Student: The target is a DUF1934 domain-containing protein from Oscillospiraceae: MSKDVMIRIKGVYTVENDQTTAELFTKGKMYKKNNHTYLTYEETETTGYEGCTTTLKIEDQGRVTMMRRGSTSSHLVLQPGIRNIGRYTVYGSPMEIGVFAENLEWKLTDDSASLHMAYTLDMNSVLMSENELFIDVSQVEDSHPHS

The starting binder is: MNFKEKLDLVLEVKEKAKASPYHTKGKVRTMSWLIRFAKSMREEQLEKGNLEDAEYVKKLIEELKSLKAEYEELYRKMIQ

Modelled complex:
């Protein structure tokens, strides 16, 4: 059973000492299925992925799967301390990307979530970026009609 | 991946990024990734003594940096 939520995302992305910060505040959905929590939302031009839908699958065992579909796509499995091989498509060119999660922390309730994810992306062991995501999810209230 | 395969990948991604009409942060980030990957390719060729290939990749890196700067400016204009 999905719930309408507001999602605040702050992304900090570092490539060769060039740091980029992106913030997104958007409406999305949060639901639980098969003991996993899912967050889904639309990306905007602010994140560089306009036209994409992102889904986070949060598993109780300490694993997060990040899936993006749209004009770009990716499938990244984040497990602390383990380097996984993910897929990333850049302008129609598929790339195998190494994903290494340094930190994954979250607090989940039935209608809210707080997540912090720190991970690196590499291609053929060449570090491509260092990434940090801070995600806050709160239930959409329907008790205050428009003004 | 061997040198030719890495070079083909960099060139393909570069050309597809140039063809994209969207001036996003992703386009800038893609140039940064290509520059980092190409620097690693050049270092490998230098270690092998392949000086002509290393010089070619150096020029490619310069082109990618120029594209990155162009895409940064176009993105900044879009968000103003």
């Amino acid at each position: 059973m999905s719930k309408d939520v507001m999602i605040r995302i702050k992304g900090v992305y570092t490539v060769e000492n060039d740091q980029t910060t992106a913030e997104l505040f958007t409406k999305g959905k949060m639901y639980k299925k098969n003991n996993h929590t899912y967050l889904t939302y639309e990306e905007t031009e602010t994140t560089g992925y306009e036209g994409c839908t992102t889904t986070l699958k949060i598993e109780d065992q300490g694993r997060v799967t990040m899936m993006r579909r749209g004009s770009t796509s990716s499938h990244l499995v984040l497990q602390p301390g383990i380097r996984n091989i993910g897929r990333y498509t850049v302008y129609g060119s598929p790339m195998e990307i190494g994903v290494f999660a340094e930190n994954l922390e979250w607090k989940l309730t039935d209608d809210s979530a707080s997540l912090h994810m720190a991970y690196t992306l590499d291609m053929n062991s060449v570090l491509m970026s260092e990434n940090e995501l801070f995600i806050d999810v709160s239930q959409v209230e329907d008790s205050h009609p428009h003004s | 991946m061997n040198f030719k395969e890495k070079l083909d990948l960099v060139l393909e991604v570069k050309e597809k990024a140039k063809a994209s009409p969207y001036h996003t942060k992703g386009k800038v980030r893609t140039m940064s990734w290509l520059i980092r990957f190409a620097k690693s390719m050049r270092e490998e060729q230098l270690e092998k003594g392949n000086l002509e290939d290393a010089e070619y990749v150096k020029k490619l890196i310069e082109e990618l940096k120029s594209l990155k700067a162009e895409y940064e400016e176009l993105y900044r204009k879009m968000i103003q």

Tutor: Every structure and binding outcome here is predicted, not measured.

Student: Binder Gly26 grazes target Gly48 and Tyr91. Is binding preserved, improved or reduced with histidine in its place?

Tutor: Reduced, by prediction. Histidine contacts both, adds target Tyr49 and hydrogen-bonds to Tyr91, but its bulk may crowd this spot. The starting binder remains our template, the best design so far.

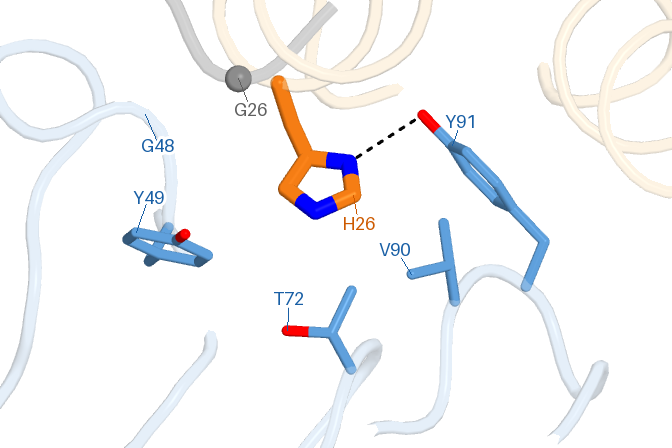
Histidine (orange) in place of Gly26 (gray), with target Gly48, Tyr49 and Tyr91 (blue). Each close-up shows one of several predicted models, with close polar atoms joined by dashes; the text counts only contacts that most of the models share.

Student: Binder Arg29 lies against target Tyr49 and hydrogen-bonds to it. With glutamine instead, does the binder attach better?

Tutor: No, about as before in the model, so the template stays. Glutamine keeps the hydrogen bond, suggesting arginine's length and charge are dispensable.

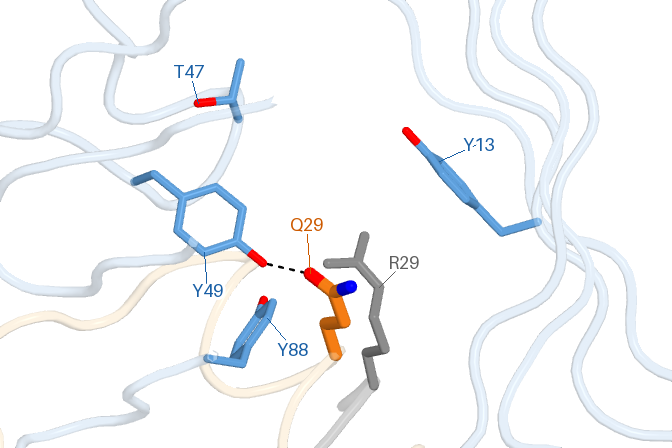
Glutamine in place of Arg29, with target Tyr49.

Student: Binder Trp33 nestles among target Tyr88, Leu121, Met128 and Ser129. Would a phenylalanine variant outcompete the template?

Tutor: No, it is predicted to lose. Phenylalanine reaches target Val15 but abandons Tyr88 and Leu121, probably underfilling this hydrophobic patch.

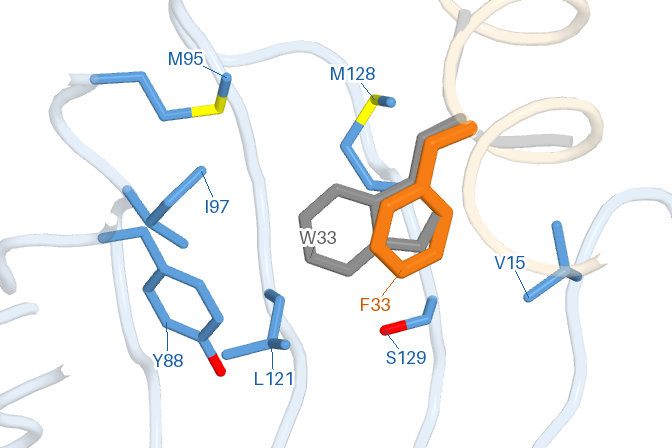
Phenylalanine in place of Trp33, with target Tyr88, Leu121 and Met128.

Student: Binder loop residue His23 has no stable contact. Is glycine there an improvement or a regression?

Tutor: A large predicted improvement, and the new template. Glycine only brushes target Glu45 and Glu50, but the backbones of binder Thr24 and Lys25 now hydrogen-bond to Glu45. A small, flexible residue may let the second helix settle closer.

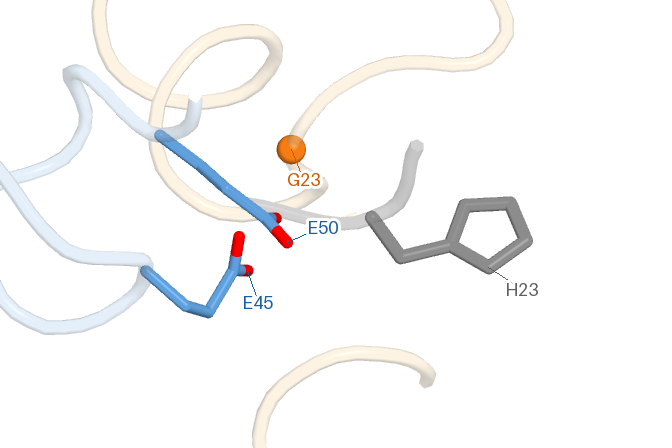
Glycine in place of His23, old binder overlaid on the new pose, with target Glu45 and Glu50.

Student: Binder Lys16 rests on target Tyr91 and hydrogen-bonds to Ser93. How does binding fare with phenylalanine there?

Tutor: It is predicted to fall sharply. The ring still meets Tyr91 but cannot bond to Ser93, which may explain the loss.

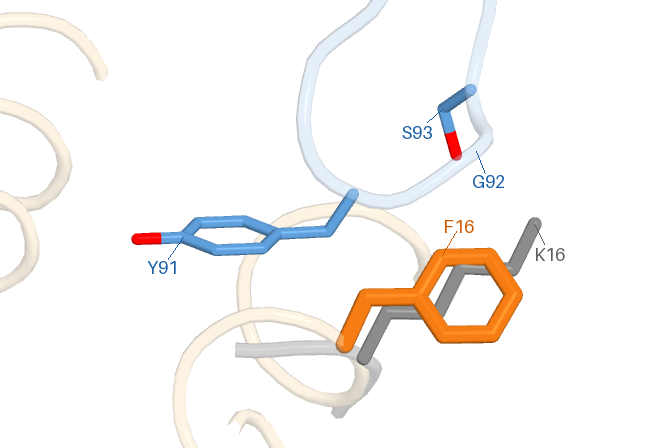
Phenylalanine in place of Lys16, with target Tyr91 and Ser93.

Student: Binder Met1, Ala17 and Met78 touch target Asn124, Tyr91 and Glu45 respectively, while binder Arg36 salt-bridges target Glu16. Does it attach better with threonine in place of Met1, serine of Ala17, asparagine of Arg36 and phenylalanine of Met78?

Tutor: No, predicted attachment is far weaker. No reliable pose emerges, so contacts cannot explain why.

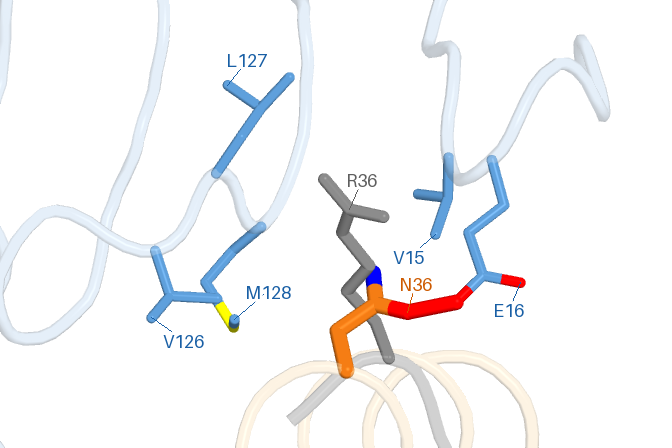
Asparagine in place of Arg36, with target Glu16, Leu127 and Met128.

Student: Binder Arg36 also touches target Leu127 and Met128, and binder Phe37 meets target Met123, Val126 and Met128. Would valine in place of Arg36, leucine of Phe37 and lysine of the noncontacting Pro21 outcompete the template?

Tutor: Yes, the model suggests so, and all three carry forward. Both smaller side chains retain Met128, and binder Val13 gains target Met95. A closer hydrophobic fit may offset the lost salt bridge, though no substitution is isolated.

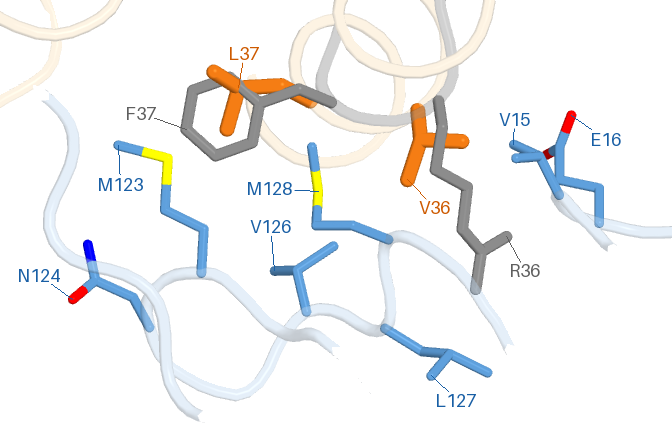
Valine and leucine in place of Arg36 and Phe37, with target Glu16, Met123 and Met128.

Student: Binder Glu12, Ala17, Tyr22 and Lys68 meet target Ser93, Tyr91, Glu50 (faintly) and Asp18 respectively. Are leucine, valine, methionine and histidine in their places an improvement or a regression?

Tutor: A large predicted regression. Methionine reaches Tyr91, but valine loses it, and Glu12's hydrogen bond and Lys68's salt bridge disappear. Any of these losses could contribute.

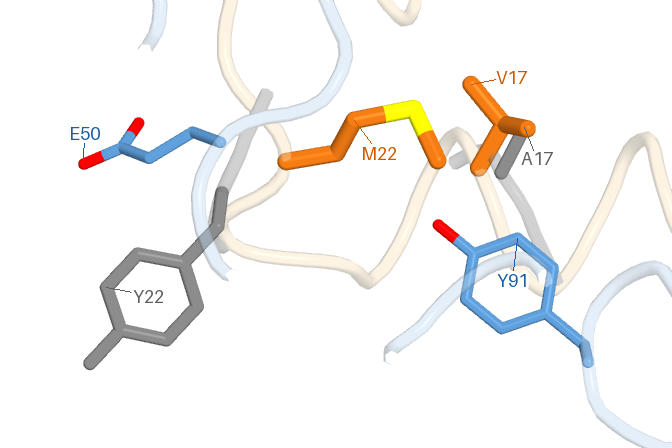
Methionine and valine in place of Tyr22 and Ala17, with target Glu50 and Tyr91.

Student: Binder Met1 skims target Met123 and Asn124, Lys16 bonds to target Ser93, and Lys39 salt-bridges target Glu16. What happens to binding with glutamate, tyrosine and phenylalanine in their respective places?

Tutor: It is greatly reduced in the prediction. The salt bridge goes, and binder positions 12 and 16 both stop bonding to Ser93, plausibly costly losses.

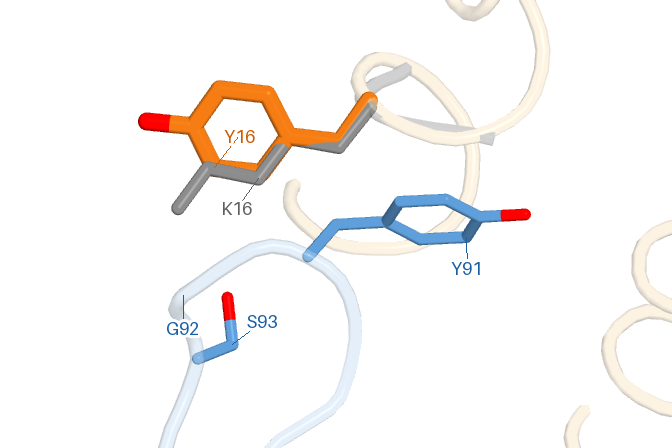
Tyrosine in place of Lys16, with target Tyr91 and Ser93.

Student: Binder Tyr22 grazes target Glu50, Arg29 engages target Gly48 and Tyr49, and Met78 touches target Glu45. Is attachment better with arginine, leucine and tyrosine, respectively?

Tutor: No, predicted attachment is about the same, and the template stays. Leucine loses the hydrogen bond to Gly48's backbone while the other two keep their contacts, again suggesting position 29 is tolerant.

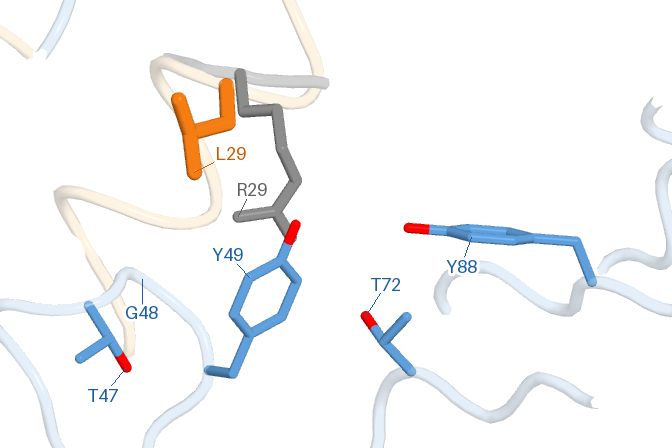
Leucine in place of Arg29, with target Gly48 and Tyr49.

Student: Binder Lys25 hydrogen-bonds to the backbones of target Thr21 and Thr46. Binder Glu12, Ser32 and Tyr75 contact target Ser93, Val15 and Glu45. Would aspartate in place of Glu12, methionine of Lys25, leucine of Ser32 and leucine of Tyr75 outcompete the template?

Tutor: No, this variant is expected to lose. Positions 12 and 32 keep their partners, but methionine cannot replace lysine's side-chain hydrogen bonds, and packing against Glu45 loosens. Either could matter.

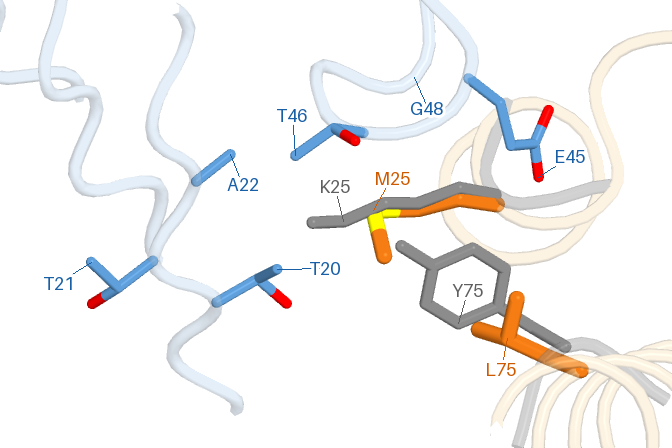
Methionine and leucine in place of Lys25 and Tyr75, with target Thr21, Glu45 and Thr46.

Student: Consider serine in place of that hydrogen-bonding Lys25, histidine of Gly26 beside target Gly48, and methionine of Trp33 in the hydrophobic patch. Improvement or regression?

Tutor: A large computed regression. Histidine again bonds to target Tyr91, but serine holds nothing steadily and methionine keeps only target Met128, probably weakening two anchors together.

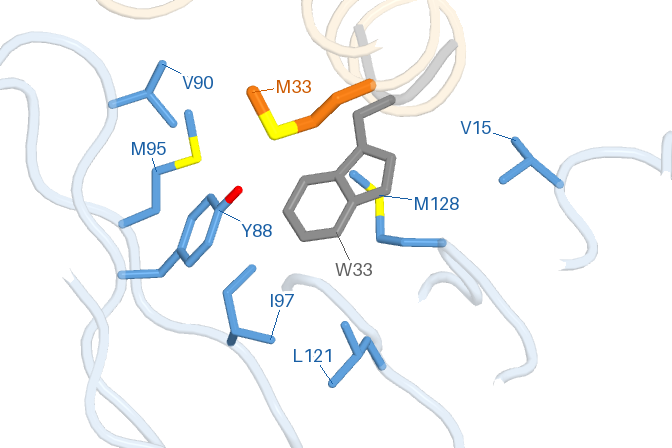
Methionine in place of Trp33, with target Tyr88, Leu121 and Met128.

Student: Binder Gly23 skims target Glu45, Thr24 bonds to it through its backbone, and Arg29 engages target Gly48 and Tyr49. How does binding respond to histidine, valine and phenylalanine, respectively?

Tutor: Predicted binding drops steeply. Histidine gains a bond to Gly48 and phenylalanine finds target Val15, but position 24 releases Glu45. Bulk in the loop may displace the helix's start.

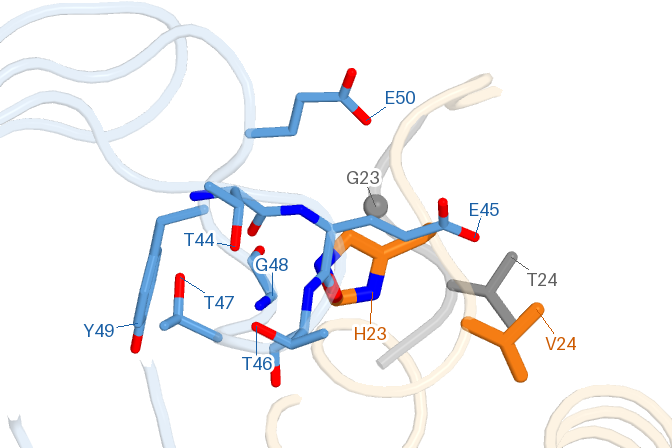
Histidine and valine in place of Gly23 and Thr24, with target Glu45, Gly48 and Glu50.

Student: Binder Met1 brushes target Asn124, Lys16 bonds to target Ser93, and binder Val36 and Leu37 share target Met128. Is attachment better with tryptophan, glutamine, aspartate and isoleucine, respectively?

Tutor: No, it is modelled as far weaker. Tryptophan adds packing, but glutamine loses Ser93, isoleucine loses Met128, and aspartate sits near target Glu16. Repulsion between those acids probably contributes.

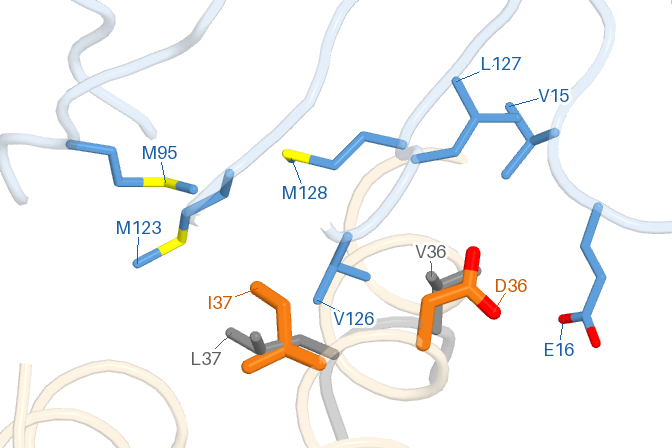
Aspartate and isoleucine in place of Val36 and Leu37, with target Glu16, Met123 and Met128.

Student: Binder Glu12, Gly23, Thr30 and Tyr75 meet target Ser93, Glu50 (lightly), Tyr91 and Glu45. Would aspartate, glutamate, valine and phenylalanine in their respective places outcompete the template?

Tutor: No, the prediction has them losing. Valine adds target Val90, but the new glutamate approaches the like-charged Glu50, and the backbone bonds to Glu45 vanish. Both charge and bulk may disturb the loop.

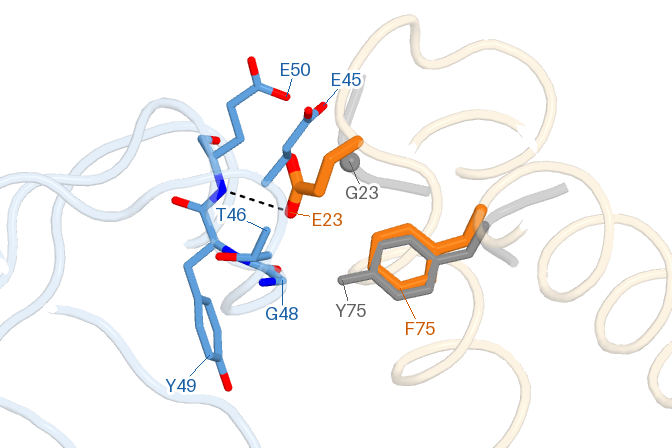
Glutamate and phenylalanine in place of Gly23 and Tyr75, with target Glu45 and Glu50.

Student: Binder Val13 touches target Met95, binder Lys16 and Ser20 meet target Tyr91, and binder Ile35 lacks a steady partner. Are isoleucine, arginine, histidine and valine, respectively, an improvement or a regression?

Tutor: A predicted improvement, giving a new template. Isoleucine adds target Val90 and Ser93. Arginine keeps the Ser93 bond and also bonds to the backbones of target Tyr91 and Gly92. Both plausibly help, though the four substitutions cannot be separated.

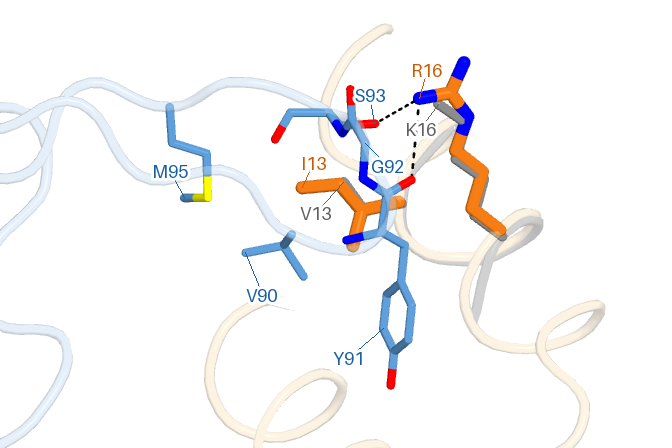
Arginine and isoleucine in place of Lys16 and Val13, with target Val90, Tyr91, Gly92 and Ser93.

Student: Binder Thr30 leans on target Tyr91. Is binding preserved, improved or reduced with serine instead?

Tutor: Preserved, by prediction, so threonine stays. Serine only grazes target Val90 and Tyr91, suggesting the missing methyl group matters little.

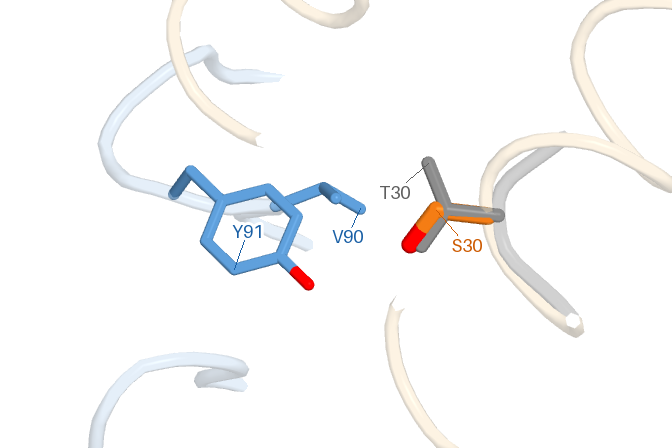
Serine in place of Thr30, with target Val90 and Tyr91.

Student: Which design is best overall?

Tutor: The current template, carrying Ile13, Arg16, His20, Lys21, Gly23, Val35, Val36 and Leu37. Its interface is confidently modelled, and it is predicted to bind far better than the start: MNFKEKLDLVLEIKERAKAHKYGTKGKVRTMSWLVVLAKSMREEQLEKGNLEDAEYVKKLIEELKSLKAEYEELYRKMIQ

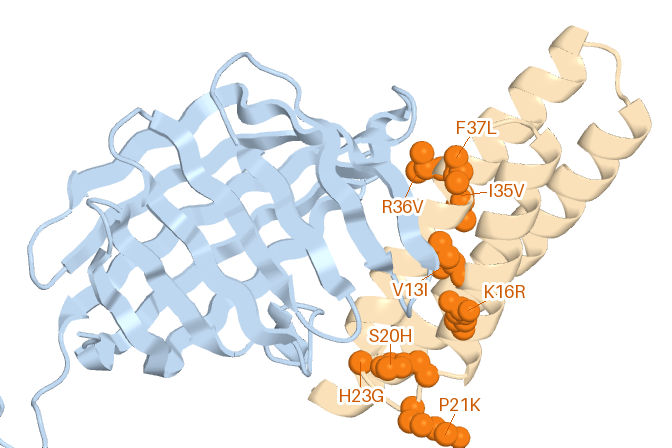
The final complex, with the target pale blue, the binder pale orange and substituted side chains as orange spheres.

Student: What does this target want from a binder?

Tutor: The predictions favor a large aromatic, tryptophan, at binder position 33 against target Tyr88, Met95, Ile97, Leu121 and Met128. They favor a long, positive hydrogen-bond donor at 16 for the target's Tyr91 to Ser93 stretch, and glycine at 23, apparently letting the neighboring backbone reach target Glu45.

With less certainty, since the substitutions come in groups, they favor lysine at 25, aliphatic side chains at 13, 36 and 37, and keeping the salt bridges from binder Lys39 and Lys68. Positions 29 and 30 tolerate some change. The predictions argue against bulk at 23 or 26, aromatics at 16, smaller residues at 33, and probably acids facing target Glu16 or Glu50.